# Fitting a nanobody to the helix and sheet edge of a bacterial acylphosphatase

The surface this nanobody covers on bacterial acylphosphatase consists of a helix and the edge of the neighboring beta sheet. The helix offers a glutamate for hydrogen bonding and several alanines to pack against, while the edge strand exposes backbone groups that a binder loop can pair with. All the structures and binding effects here come from computation, not experiment.

Target sequence: MTMQDHAAAATITVRGRVQGVGYRMFALRTARELGLVGTVRNEPDGRTVTIEVEGDRAAIETFAARCAQGPPRAHVEDCRIEWRTPTGQYRDFRIEV

Starting nanobody: QVQLVESGGGLVQPGGSLRLSCAASGFEFDEYFINWVRQPPGKGLEWVSGISGLGKLKTYADSVEGRFTIIRDNDKKMVYLQMTSLKTEDTAVYYCAKDRQYFFRRGRRVAGLDSEGQGTQVTVSS

Co-folded model of the target and the binder:
């Protein structure tokens, strides 16, 4: 299939045993491998990781599939992908504190 | 106008195979997650499988994982459900449906779909 590359964006919300298991570093490495920019953060509830990601739509779909699996020590219970309009505000992929 | 048309159902014996087809028109097909849902006799809708707009994310209900494969062809605006090792419990009317947003709970989509066709009957019987 030949498609125009699209600038795309998504918010990915991952819930479960996903904090303290190397999830944010997993997301960082995966996003950089796929050429995606954005952020990843732990939420204060101790069970949620939120990712803002922008880039090629096919790469975001691949990234989301890997996020739904997570790193070996994670147990992902829920994974939500919400497409949104790209902001253009990111230059790299970073972990937020 | 938005249309999703299912086909390919039929009567098969346990252990058999079928391929269901979903033909789509009237919307930007490759922007939507496409799901297969089914309604067994006398029961509510049950999510079966889903595939993201560009096909990079495929998901399956636990009850069909390893037996069913979802495939999409965006050039032809088709989604298929390849079913193998069919069981009597797979008897249902099967529908395809579209969704812009993706949500998964332990690998399954929660029902609540906006658009679906007339369905195609799959009957698995000895």
């Amino acid at each position: 299939m030949t498609m125009q590359d699209h600038a795309a964006a998504a918010t990915i919300t991952v819930r479960g045993r996903v904090q303290g298991v190397g999830y944010r570093m997993f997301a960082l490495r995966t996003a950089r491998e796929l050429g995606l920019v954005g952020t990843v953060r732990n939420e204060p509830d101790g069970r949620t990781v939120t990712i803002e990601v922008e880039g090629d739509r096919a790469a975001i779909e691949t990234f989301a599939a890997r996020c739904a699996q997570g790193p070996p020590r994670a147990h992902v219970e829920d994974c939500r992908i919400e497409w949104r309009t790209p902001t253009g505000q990111y230059r790299d992929f970073r972990i937020e504190v | 106008q938005v249309q999703l048309v299912e086909s390919g159902g039929g009567l098969v014996q346990p252990g058999g195979s079928l391929r269901l087809s979903c033909a789509a028109s009237g919307f930007e097909f490759d922007e939507y997650f496409i799901n297969w849902v089914r309604q067994p006799p006398g029961k509510g809708l049950e999510w079966v499988s889903g595939i993201s707009g560009l096909g990079k994310l495929k998901t399956y209900a636990d009850s069909v994982e390893g037996r069913f494969t979802i495939i999409r062809d965006n050039d032809k605006k088709m989604v298929y459900l390849q079913m193998t090792s069919l069981k009597t419990e797979d008897t249902a009317v099967y529908y395809c449906a579209k969704d812009r947003q993706y949500f998964f709970r332990r690998g399954r989509r929660v029902a609540g779909l906006d658009s679906e066709g007339q369905g195609t009957q799959v009957t698995v019987s000895s």

Numbering runs sequentially along each chain, without an antibody scheme. At the start, the binder's CDR2 loop surrounds Glu61 of the target helix, hydrogen bonding to it through the Ser52 side chain and the backbone of Gly53, Leu54 and Lys56. In CDR3, binder Tyr102, Phe104 and Arg106 pair backbone to backbone with target Ile81, Cys79 and Glu77, much like an extra strand. Binder Arg105 adds a salt bridge to target Asp78.

Every mutation below is in the binder. Each variant is made from, and compared with, the best design so far, which I call the template.

## 1. Positions 54, 101 and 106

Changing leucine 54 to methionine, glutamine 101 to histidine and arginine 106 to asparagine comes out ahead in the prediction, and this variant becomes the template. His101 keeps the glutamine's contact with target Glu82 and also reaches target Trp83, packing against it and hydrogen bonding to its backbone. Met54 touches the same helix residues as the leucine, and Asn106 preserves the strand pairing. The histidine is the most visible explanation, although its effect isn't isolated.

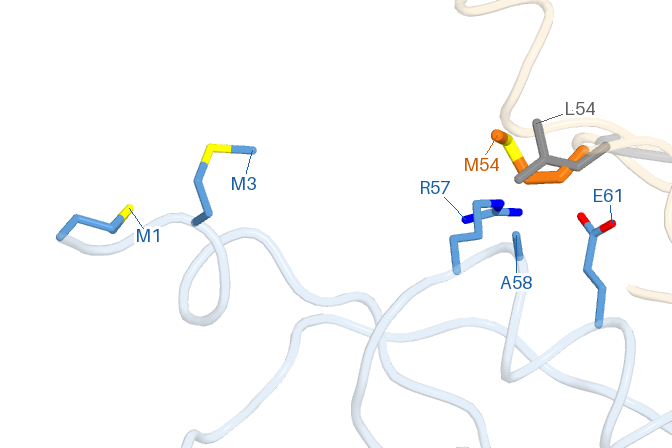
Leucine 54 to methionine, with the old side chain in gray, the new one in orange, and target residues including Arg57, Ala58 and Glu61 in blue. The close-ups each come from a single predicted structure, whose polar contacts are dashed; the text goes by what most predictions agree on, which may be fewer bonds.

## 2. Positions 52, 53 and 106

Serine 52 to asparagine, glycine 53 to methionine and asparagine 106 to threonine are together computed to be strongly unfavorable. No reliable binding geometry emerges, so only the old contacts can guide us. Binder Ser52 and Gly53 both hydrogen bond to target Glu61, and enlarging them may crowd the loop around that carboxylate.

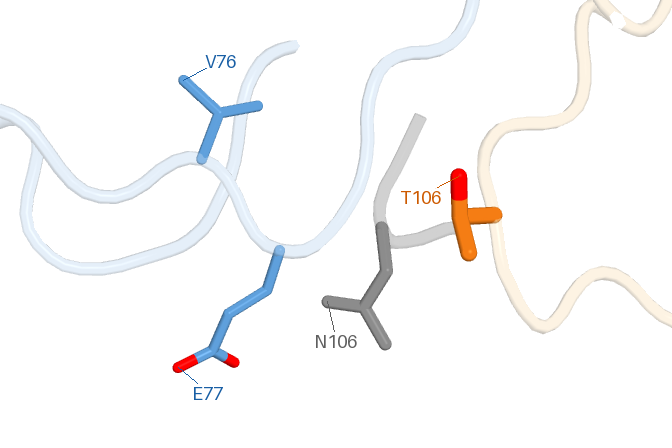
Asparagine 106 to threonine, laid onto the template's pose beside target Val76 and Glu77.

## 3. Positions 28, 56 and 102

With glutamate 28 to threonine, lysine 56 to alanine and tyrosine 102 to tryptophan, the computed effect is favorable, and all three carry forward. Trp102 gives up the tyrosine's hydrogen bond to target Glu61 but packs against target Glu61 and Ala64 while retaining Ile81 and Trp83. Its larger ring thus spans helix and strand, a plausible source of the gain.

Ala56 loses contact with target Ala58 but keeps its backbone bond to Glu61, and position 28 has no steady contact before or after. Elsewhere, binder Phe104 gains packing against target Ala68, and the backbone of binder Gly107 bonds to target Gln69.

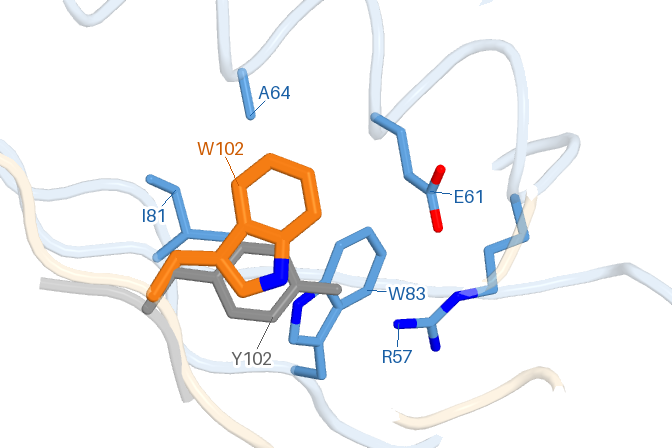
Tyrosine 102 to tryptophan among target Glu61, Ala64, Ile81 and Trp83.

## 4. Positions 101, 103 and 104

This variant takes histidine 101 to asparagine, phenylalanine 103 to tryptophan and phenylalanine 104 to aspartate, and falls far behind in the prediction. The nanobody cannot be placed with confidence. In the template, Phe104 lies against target Ala68, Cys79 and Ile81, a nonpolar patch where burying a carboxylate should be costly. The other mutations may also disturb packing along the strand.

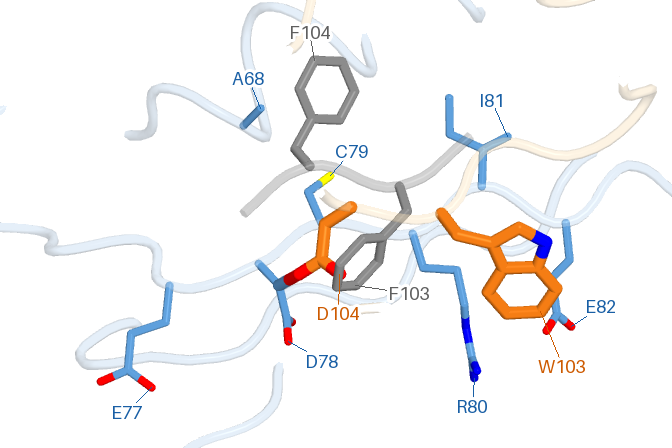
Phenylalanine 104 to aspartate and phenylalanine 103 to tryptophan, with target Ala68 and the strand from Glu77 to Glu82.

## 5. Positions 30, 54 and 101

Mutating aspartate 30 to tryptophan, methionine 54 to arginine and histidine 101 to methionine is computed to be very unfavorable. The binding mode becomes uncertain. Binder Met54 packs against target Arg57, so an arginine here could bring like charges together. A methionine at 101 also cannot replace the histidine's hydrogen bond to the backbone of target Trp83.

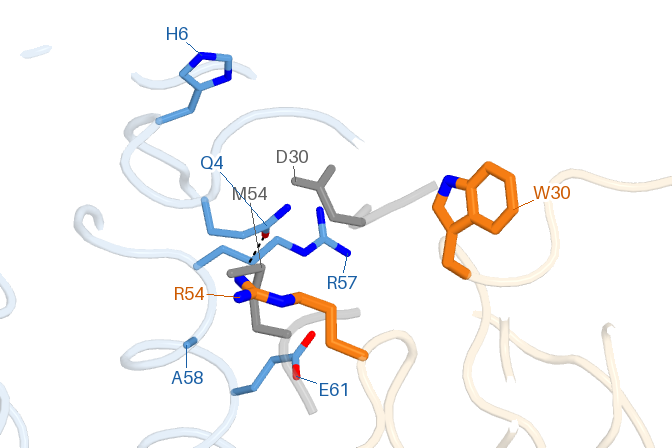
Methionine 54 to arginine and aspartate 30 to tryptophan, with target His6, Arg57, Ala58 and Glu61.

## 6. Positions 54, 102 and 106

Methionine 54 to glycine, tryptophan 102 to tyrosine and asparagine 106 to arginine leave the design far behind in the prediction. Gly54 keeps only the backbone bond to target Glu61, and the nanobody shifts. Tyr102 moves to target Asp78 and Arg80, abandoning its pairing with Ile81, while binder Gly53 and His101 lose their hydrogen bonds. Arg106 adds contacts with target His75 and Val76, apparently too little to compensate.

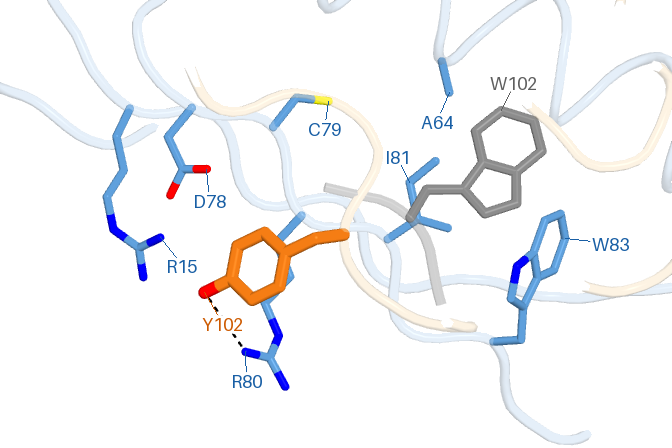
Tryptophan 102 to tyrosine, with target Ala64, Asp78, Arg80, Ile81 and Trp83.

## 7. Positions 52, 104 and 106

The combination of serine 52 to asparagine, phenylalanine 104 to tyrosine and asparagine 106 to threonine is computed to be strongly unfavorable. It yields no trustworthy complex. Asn52 and Thr106 also appear in variant 2, which casts suspicion on that pair without separating them. Tyr104 additionally brings a hydroxyl toward a nonpolar part of the target.

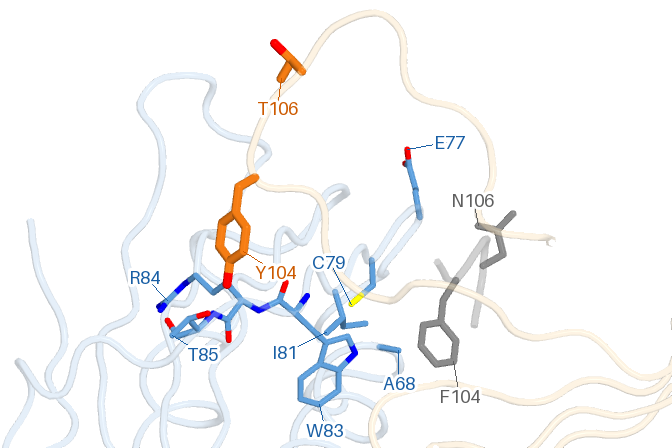
Phenylalanine 104 to tyrosine and asparagine 106 to threonine, overlaid on the template's pose with target Ala68, Glu77, Cys79 and Ile81.

## 8. Positions 54, 102 and 106

Reverting methionine 54 to leucine, tryptophan 102 to tyrosine and asparagine 106 to arginine comes out far behind in the prediction. Leu54 keeps the helix contacts, and Arg106 gains some near target His75. Tyr102, however, retains only its backbone pairing with target Ile81. Binder Phe104 also loses target Ile81, and binder Gly107 loses target Gln69. This suggests that strand pairing needs side-chain packing to support it.

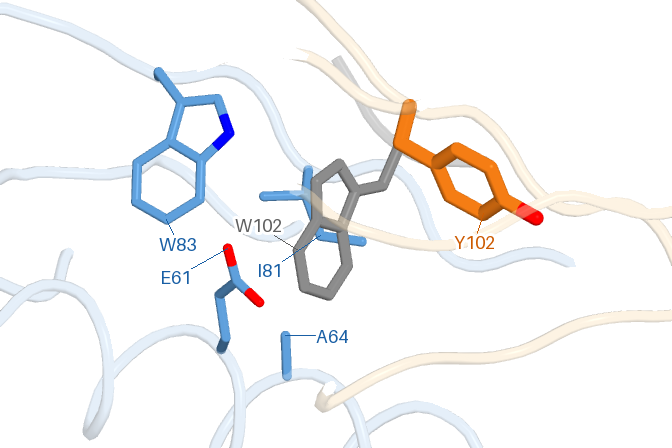
Tryptophan 102 to tyrosine beside target Glu61, Ala64, Ile81 and Trp83.

## 9. Positions 31, 53 and 54

For glutamate 31 to phenylalanine, glycine 53 to arginine and methionine 54 to threonine, the computed result is very unfavorable. No dependable pose is found. In the template, these positions contact the target helix around Arg57 and Glu61. Arg53 probably puts too much bulk there, along with a positive charge, and the short, branched Thr54 may cover less of the helix.

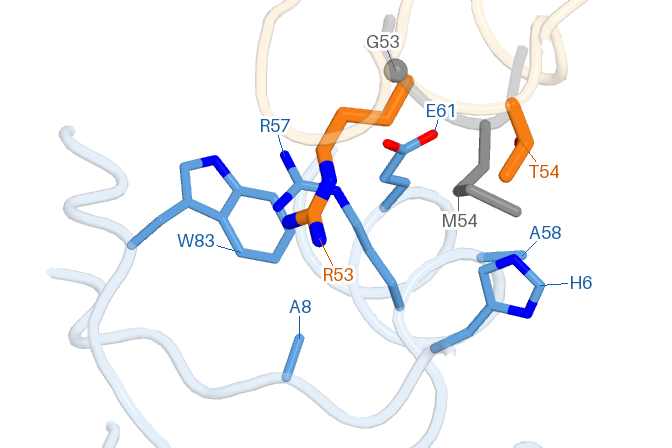
Methionine 54 to threonine and glycine 53 to arginine, placed on the template's pose near target Arg57, Ala58 and Glu61.

## 10. Positions 54, 104 and 105

Here methionine 54 to aspartate joins phenylalanine 104 to tyrosine and arginine 105 to asparagine, and the prediction puts the variant far behind. Its placement on the target is unresolved. Asp54 would set a negative charge near target Glu61, Tyr104 makes a packing ring more polar, and Asn105 cannot form the salt bridge to target Asp78. Any of these could contribute.

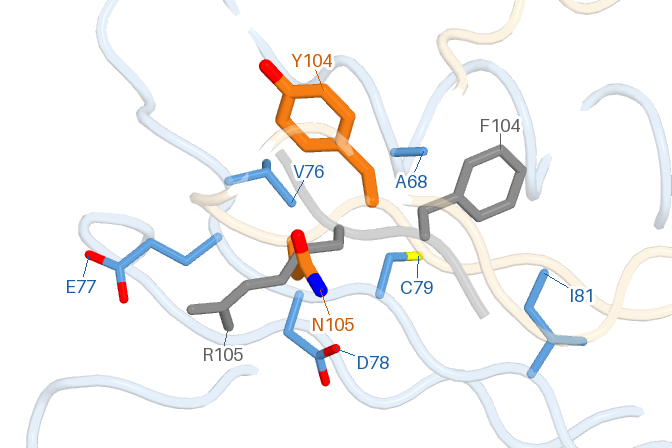
Phenylalanine 104 to tyrosine and arginine 105 to asparagine, with target Ala68, Asp78, Cys79 and Ile81.

## 11. Positions 52, 105 and 107

Serine 52 to lysine, arginine 105 to asparagine and glycine 107 to histidine are computed to be highly unfavorable. Without a credible pose, the reasons are guesses. Lysine seems too long to reproduce the serine's bond to target Glu61, and the charge facing target Asp78 is removed. Histidine may also disfavor the backbone shape that lets binder Gly107 reach target Gln69.

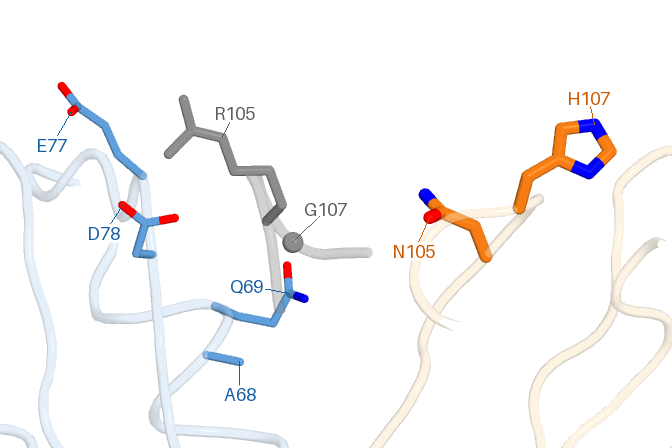
Arginine 105 to asparagine and glycine 107 to histidine, superimposed on the template's pose with target Ala68, Gln69, Glu77 and Asp78.

## 12. Positions 102, 103 and 104

Changing tryptophan 102 to tyrosine, phenylalanine 103 to isoleucine and phenylalanine 104 to tyrosine lands far behind in the prediction. The backbone pairing survives, but the packing thins out. Tyr102 rests only against target Ile81, Tyr104 only against target Ala68, and Ile103 merely grazes the strand. Binder His101 also loses its hold on target Trp83. Even conservative-looking swaps can undo a close fit.

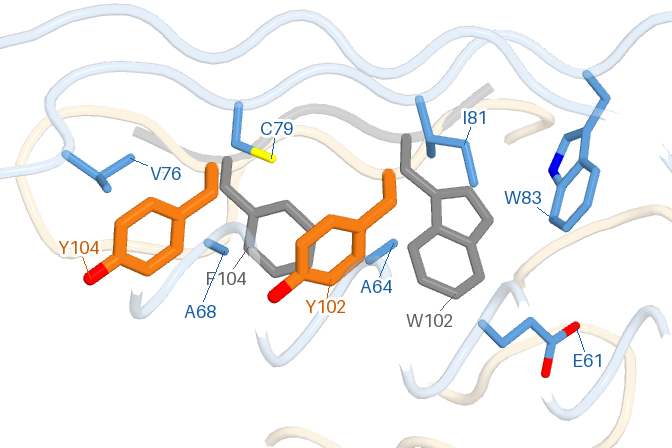
Tryptophan 102 to tyrosine and phenylalanine 104 to tyrosine, with target Ala64, Ala68, Cys79, Ile81 and Trp83.

## 13. Positions 53, 105 and 107

Together, glycine 53 to leucine, arginine 105 to proline and glycine 107 to isoleucine give a strongly unfavorable computed result. No convincing complex forms. Leucine may crowd the loop at target Glu61. In CDR3, proline removes the salt bridge to target Asp78, and both proline and isoleucine restrict a backbone that has to follow the target's strand.

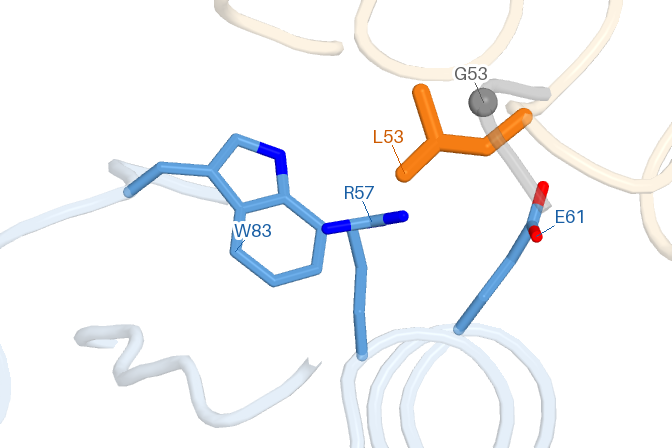
Glycine 53 to leucine, with target Arg57, Glu61 and Trp83.

## 14. Positions 34, 53 and 58

Isoleucine 34 to methionine, glycine 53 to alanine and lysine 58 to isoleucine come out ahead in the prediction, and all enter the template. Ala53 keeps the backbone bond to target Glu61 and adds packing against target Arg57. A methyl group seems to fit where the larger side chains tried earlier may not. Binder positions 34 and 58 make no steady target contact before or after, but they could help indirectly, so alanine cannot take sole credit.

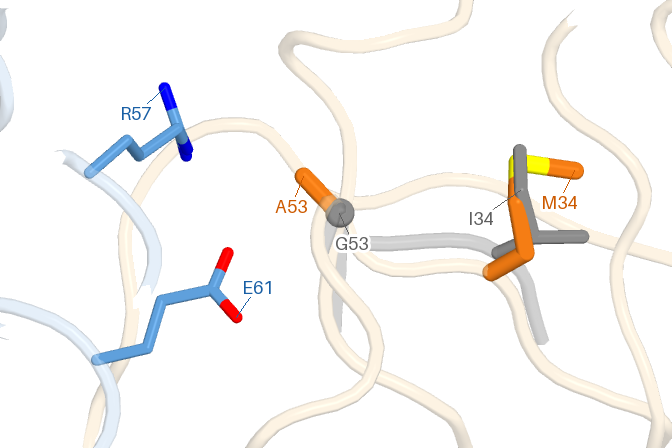
Glycine 53 to alanine and isoleucine 34 to methionine, with target Arg57 and Glu61.

## 15. Positions 30, 31 and 106

A variant with aspartate 30 to serine, glutamate 31 to methionine and asparagine 106 to glutamate is computed to be very unfavorable. Binder positions 30 and 31 only brush target Arg57 in the template, so little direct contact is at stake there. Glu106 keeps the backbone pairing but now lies against target Glu77, where the acids may repel. Farther away, binder Trp102 loses packing against target Ala64, as does binder Phe104 against target Cys79.

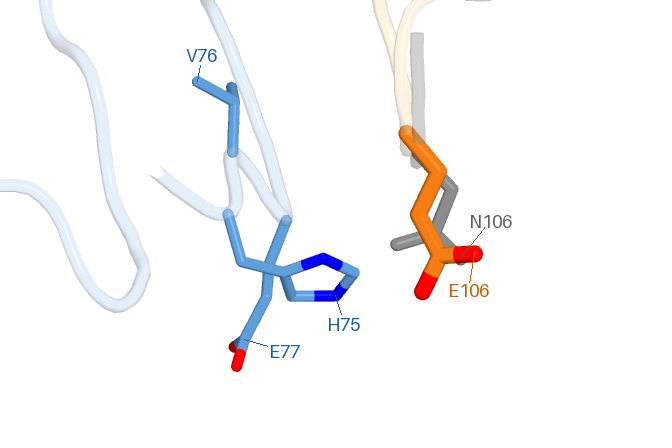
Asparagine 106 to glutamate beside target His75, Val76 and Glu77.

## 16. Positions 54, 102 and 103

With methionine 54 to tyrosine, tryptophan 102 to leucine and phenylalanine 103 to glutamate, the design drops far behind in the prediction. Tyr54 bonds to target His6 but leaves target Ala58 and Glu61, and binder Ala56 loses that glutamate too. Leu102 reaches only target Ile81, so it no longer links helix and strand. Glu103 sits near target Asp78, probably adding repulsion.

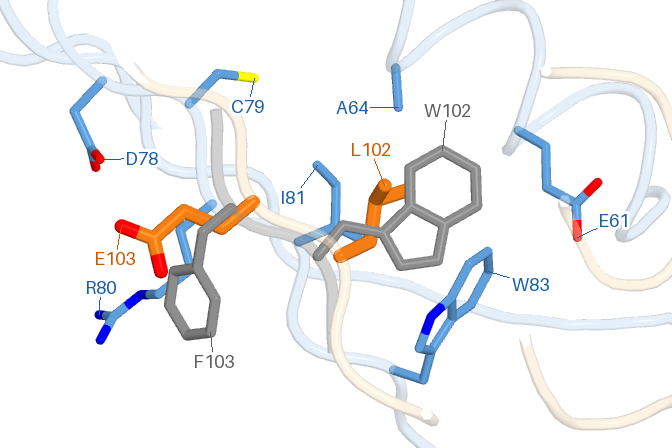
Tryptophan 102 to leucine and phenylalanine 103 to glutamate, with target Ala64, Asp78, Arg80, Ile81 and Trp83.

## 17. Positions 54, 104 and 109

Methionine 54 to leucine, phenylalanine 104 to isoleucine and arginine 109 to tyrosine are computed to be strongly unfavorable. Ile104 keeps the backbone pairing and touches target Ala68, but no longer packs against Cys79 or Ile81, suggesting that reach matters as well as hydrophobicity. Leu54 retains the methionine's contacts, although binder Ser52 and Ala53 lose packing against the helix. Neither residue at 109 steadily contacts the target.

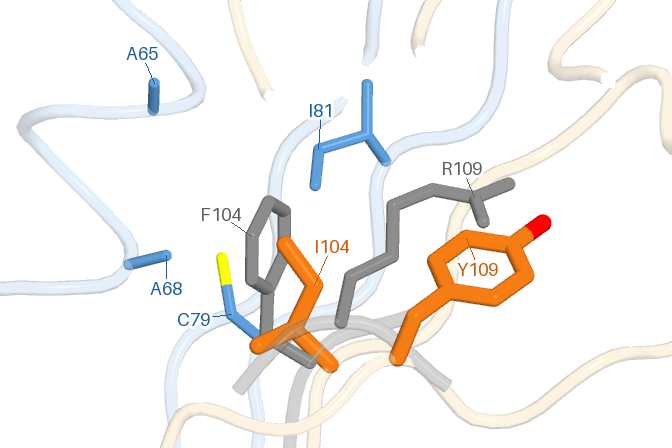
Phenylalanine 104 to isoleucine and arginine 109 to tyrosine, with target Ala65, Ala68, Cys79 and Ile81.

## 18. Positions 54, 102 and 104

Taking methionine 54 to arginine, tryptophan 102 to tyrosine and phenylalanine 104 to tyrosine puts the variant far behind in the prediction. Its pose is too uncertain to interpret. The same tyrosines accompany thinner packing in variant 12, and a positive charge near target Arg57 may weaken the CDR2 contact as well.

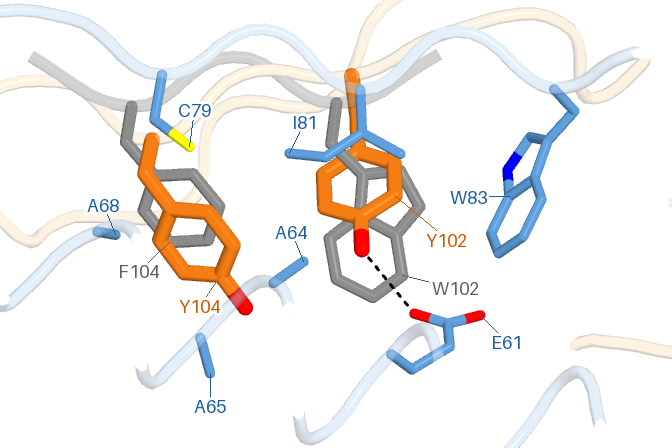
Phenylalanine 104 to tyrosine and tryptophan 102 to tyrosine, with target Glu61, Ala64, Ala68, Cys79, Ile81 and Trp83.

## 19. Positions 53, 54 and 106

Returning alanine 53 to glycine, methionine 54 to leucine and asparagine 106 to arginine is computed to be very unfavorable. Gly53 loses the packing against target Arg57, while Leu54 keeps the same partners as methionine. Arg106 touches target His75 but no longer pairs with Glu77. Binder Trp102 and Phe104 also lose target Glu61 and Ile81, respectively, so the penalty may reflect loosening across both loops.

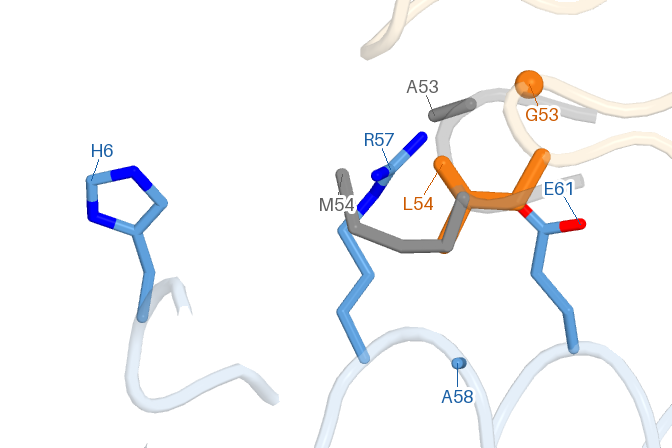
Methionine 54 to leucine and alanine 53 to glycine, with target His6, Arg57, Ala58 and Glu61.

## What this target wants from a binder

Variant 14 is the best design overall. It comes out far ahead of the starting nanobody in the prediction, with a confidently modelled interface, and carries the mutations from variants 1, 3 and 14.

Final sequence: QVQLVESGGGLVQPGGSLRLSCAASGFTFDEYFMNWVRQPPGKGLEWVSGISAMGALITYADSVEGRFTIIRDNDKKMVYLQMTSLKTEDTAVYYCAKDRHWFFRNGRRVAGLDSEGQGTQVTVSS

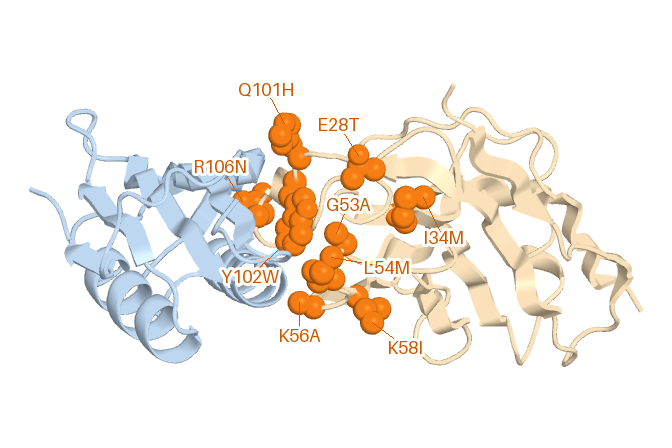
The whole final complex, with the target in pale blue, the binder in pale orange and the side chains that differ from the start as orange spheres.

The predictions favor a binder that pairs with the edge strand and packs into the space between it and the helix. Binder positions 102, 104 and 106 supply the backbone pairing. Tryptophan at 102 and phenylalanine at 104 each touch both helix and strand, and every variant replacing either falls far behind. Alongside them, binder His101 holds target Glu82 and Trp83, and binder Phe103 covers target Arg80. A neutral asparagine at 106 and glycine at 107 complete the preferred loop. Arg105 is retained, but its salt bridge is not among the final contacts, so its role is less clear.

On the helix, the predictions favor a compact loop that hydrogen bonds to target Glu61, with serine at 52, alanine at 53 and 56, and a flexible, nonpolar methionine at 54.

They disfavor bulk at binder positions 52, 53 and 107, charge at 54, smaller or more polar side chains at 102 and 104, and acidic residues facing target Glu77 and Asp78. Because every variant changes several residues at once, these preferences are inferred from combinations, and none is established for a single mutation.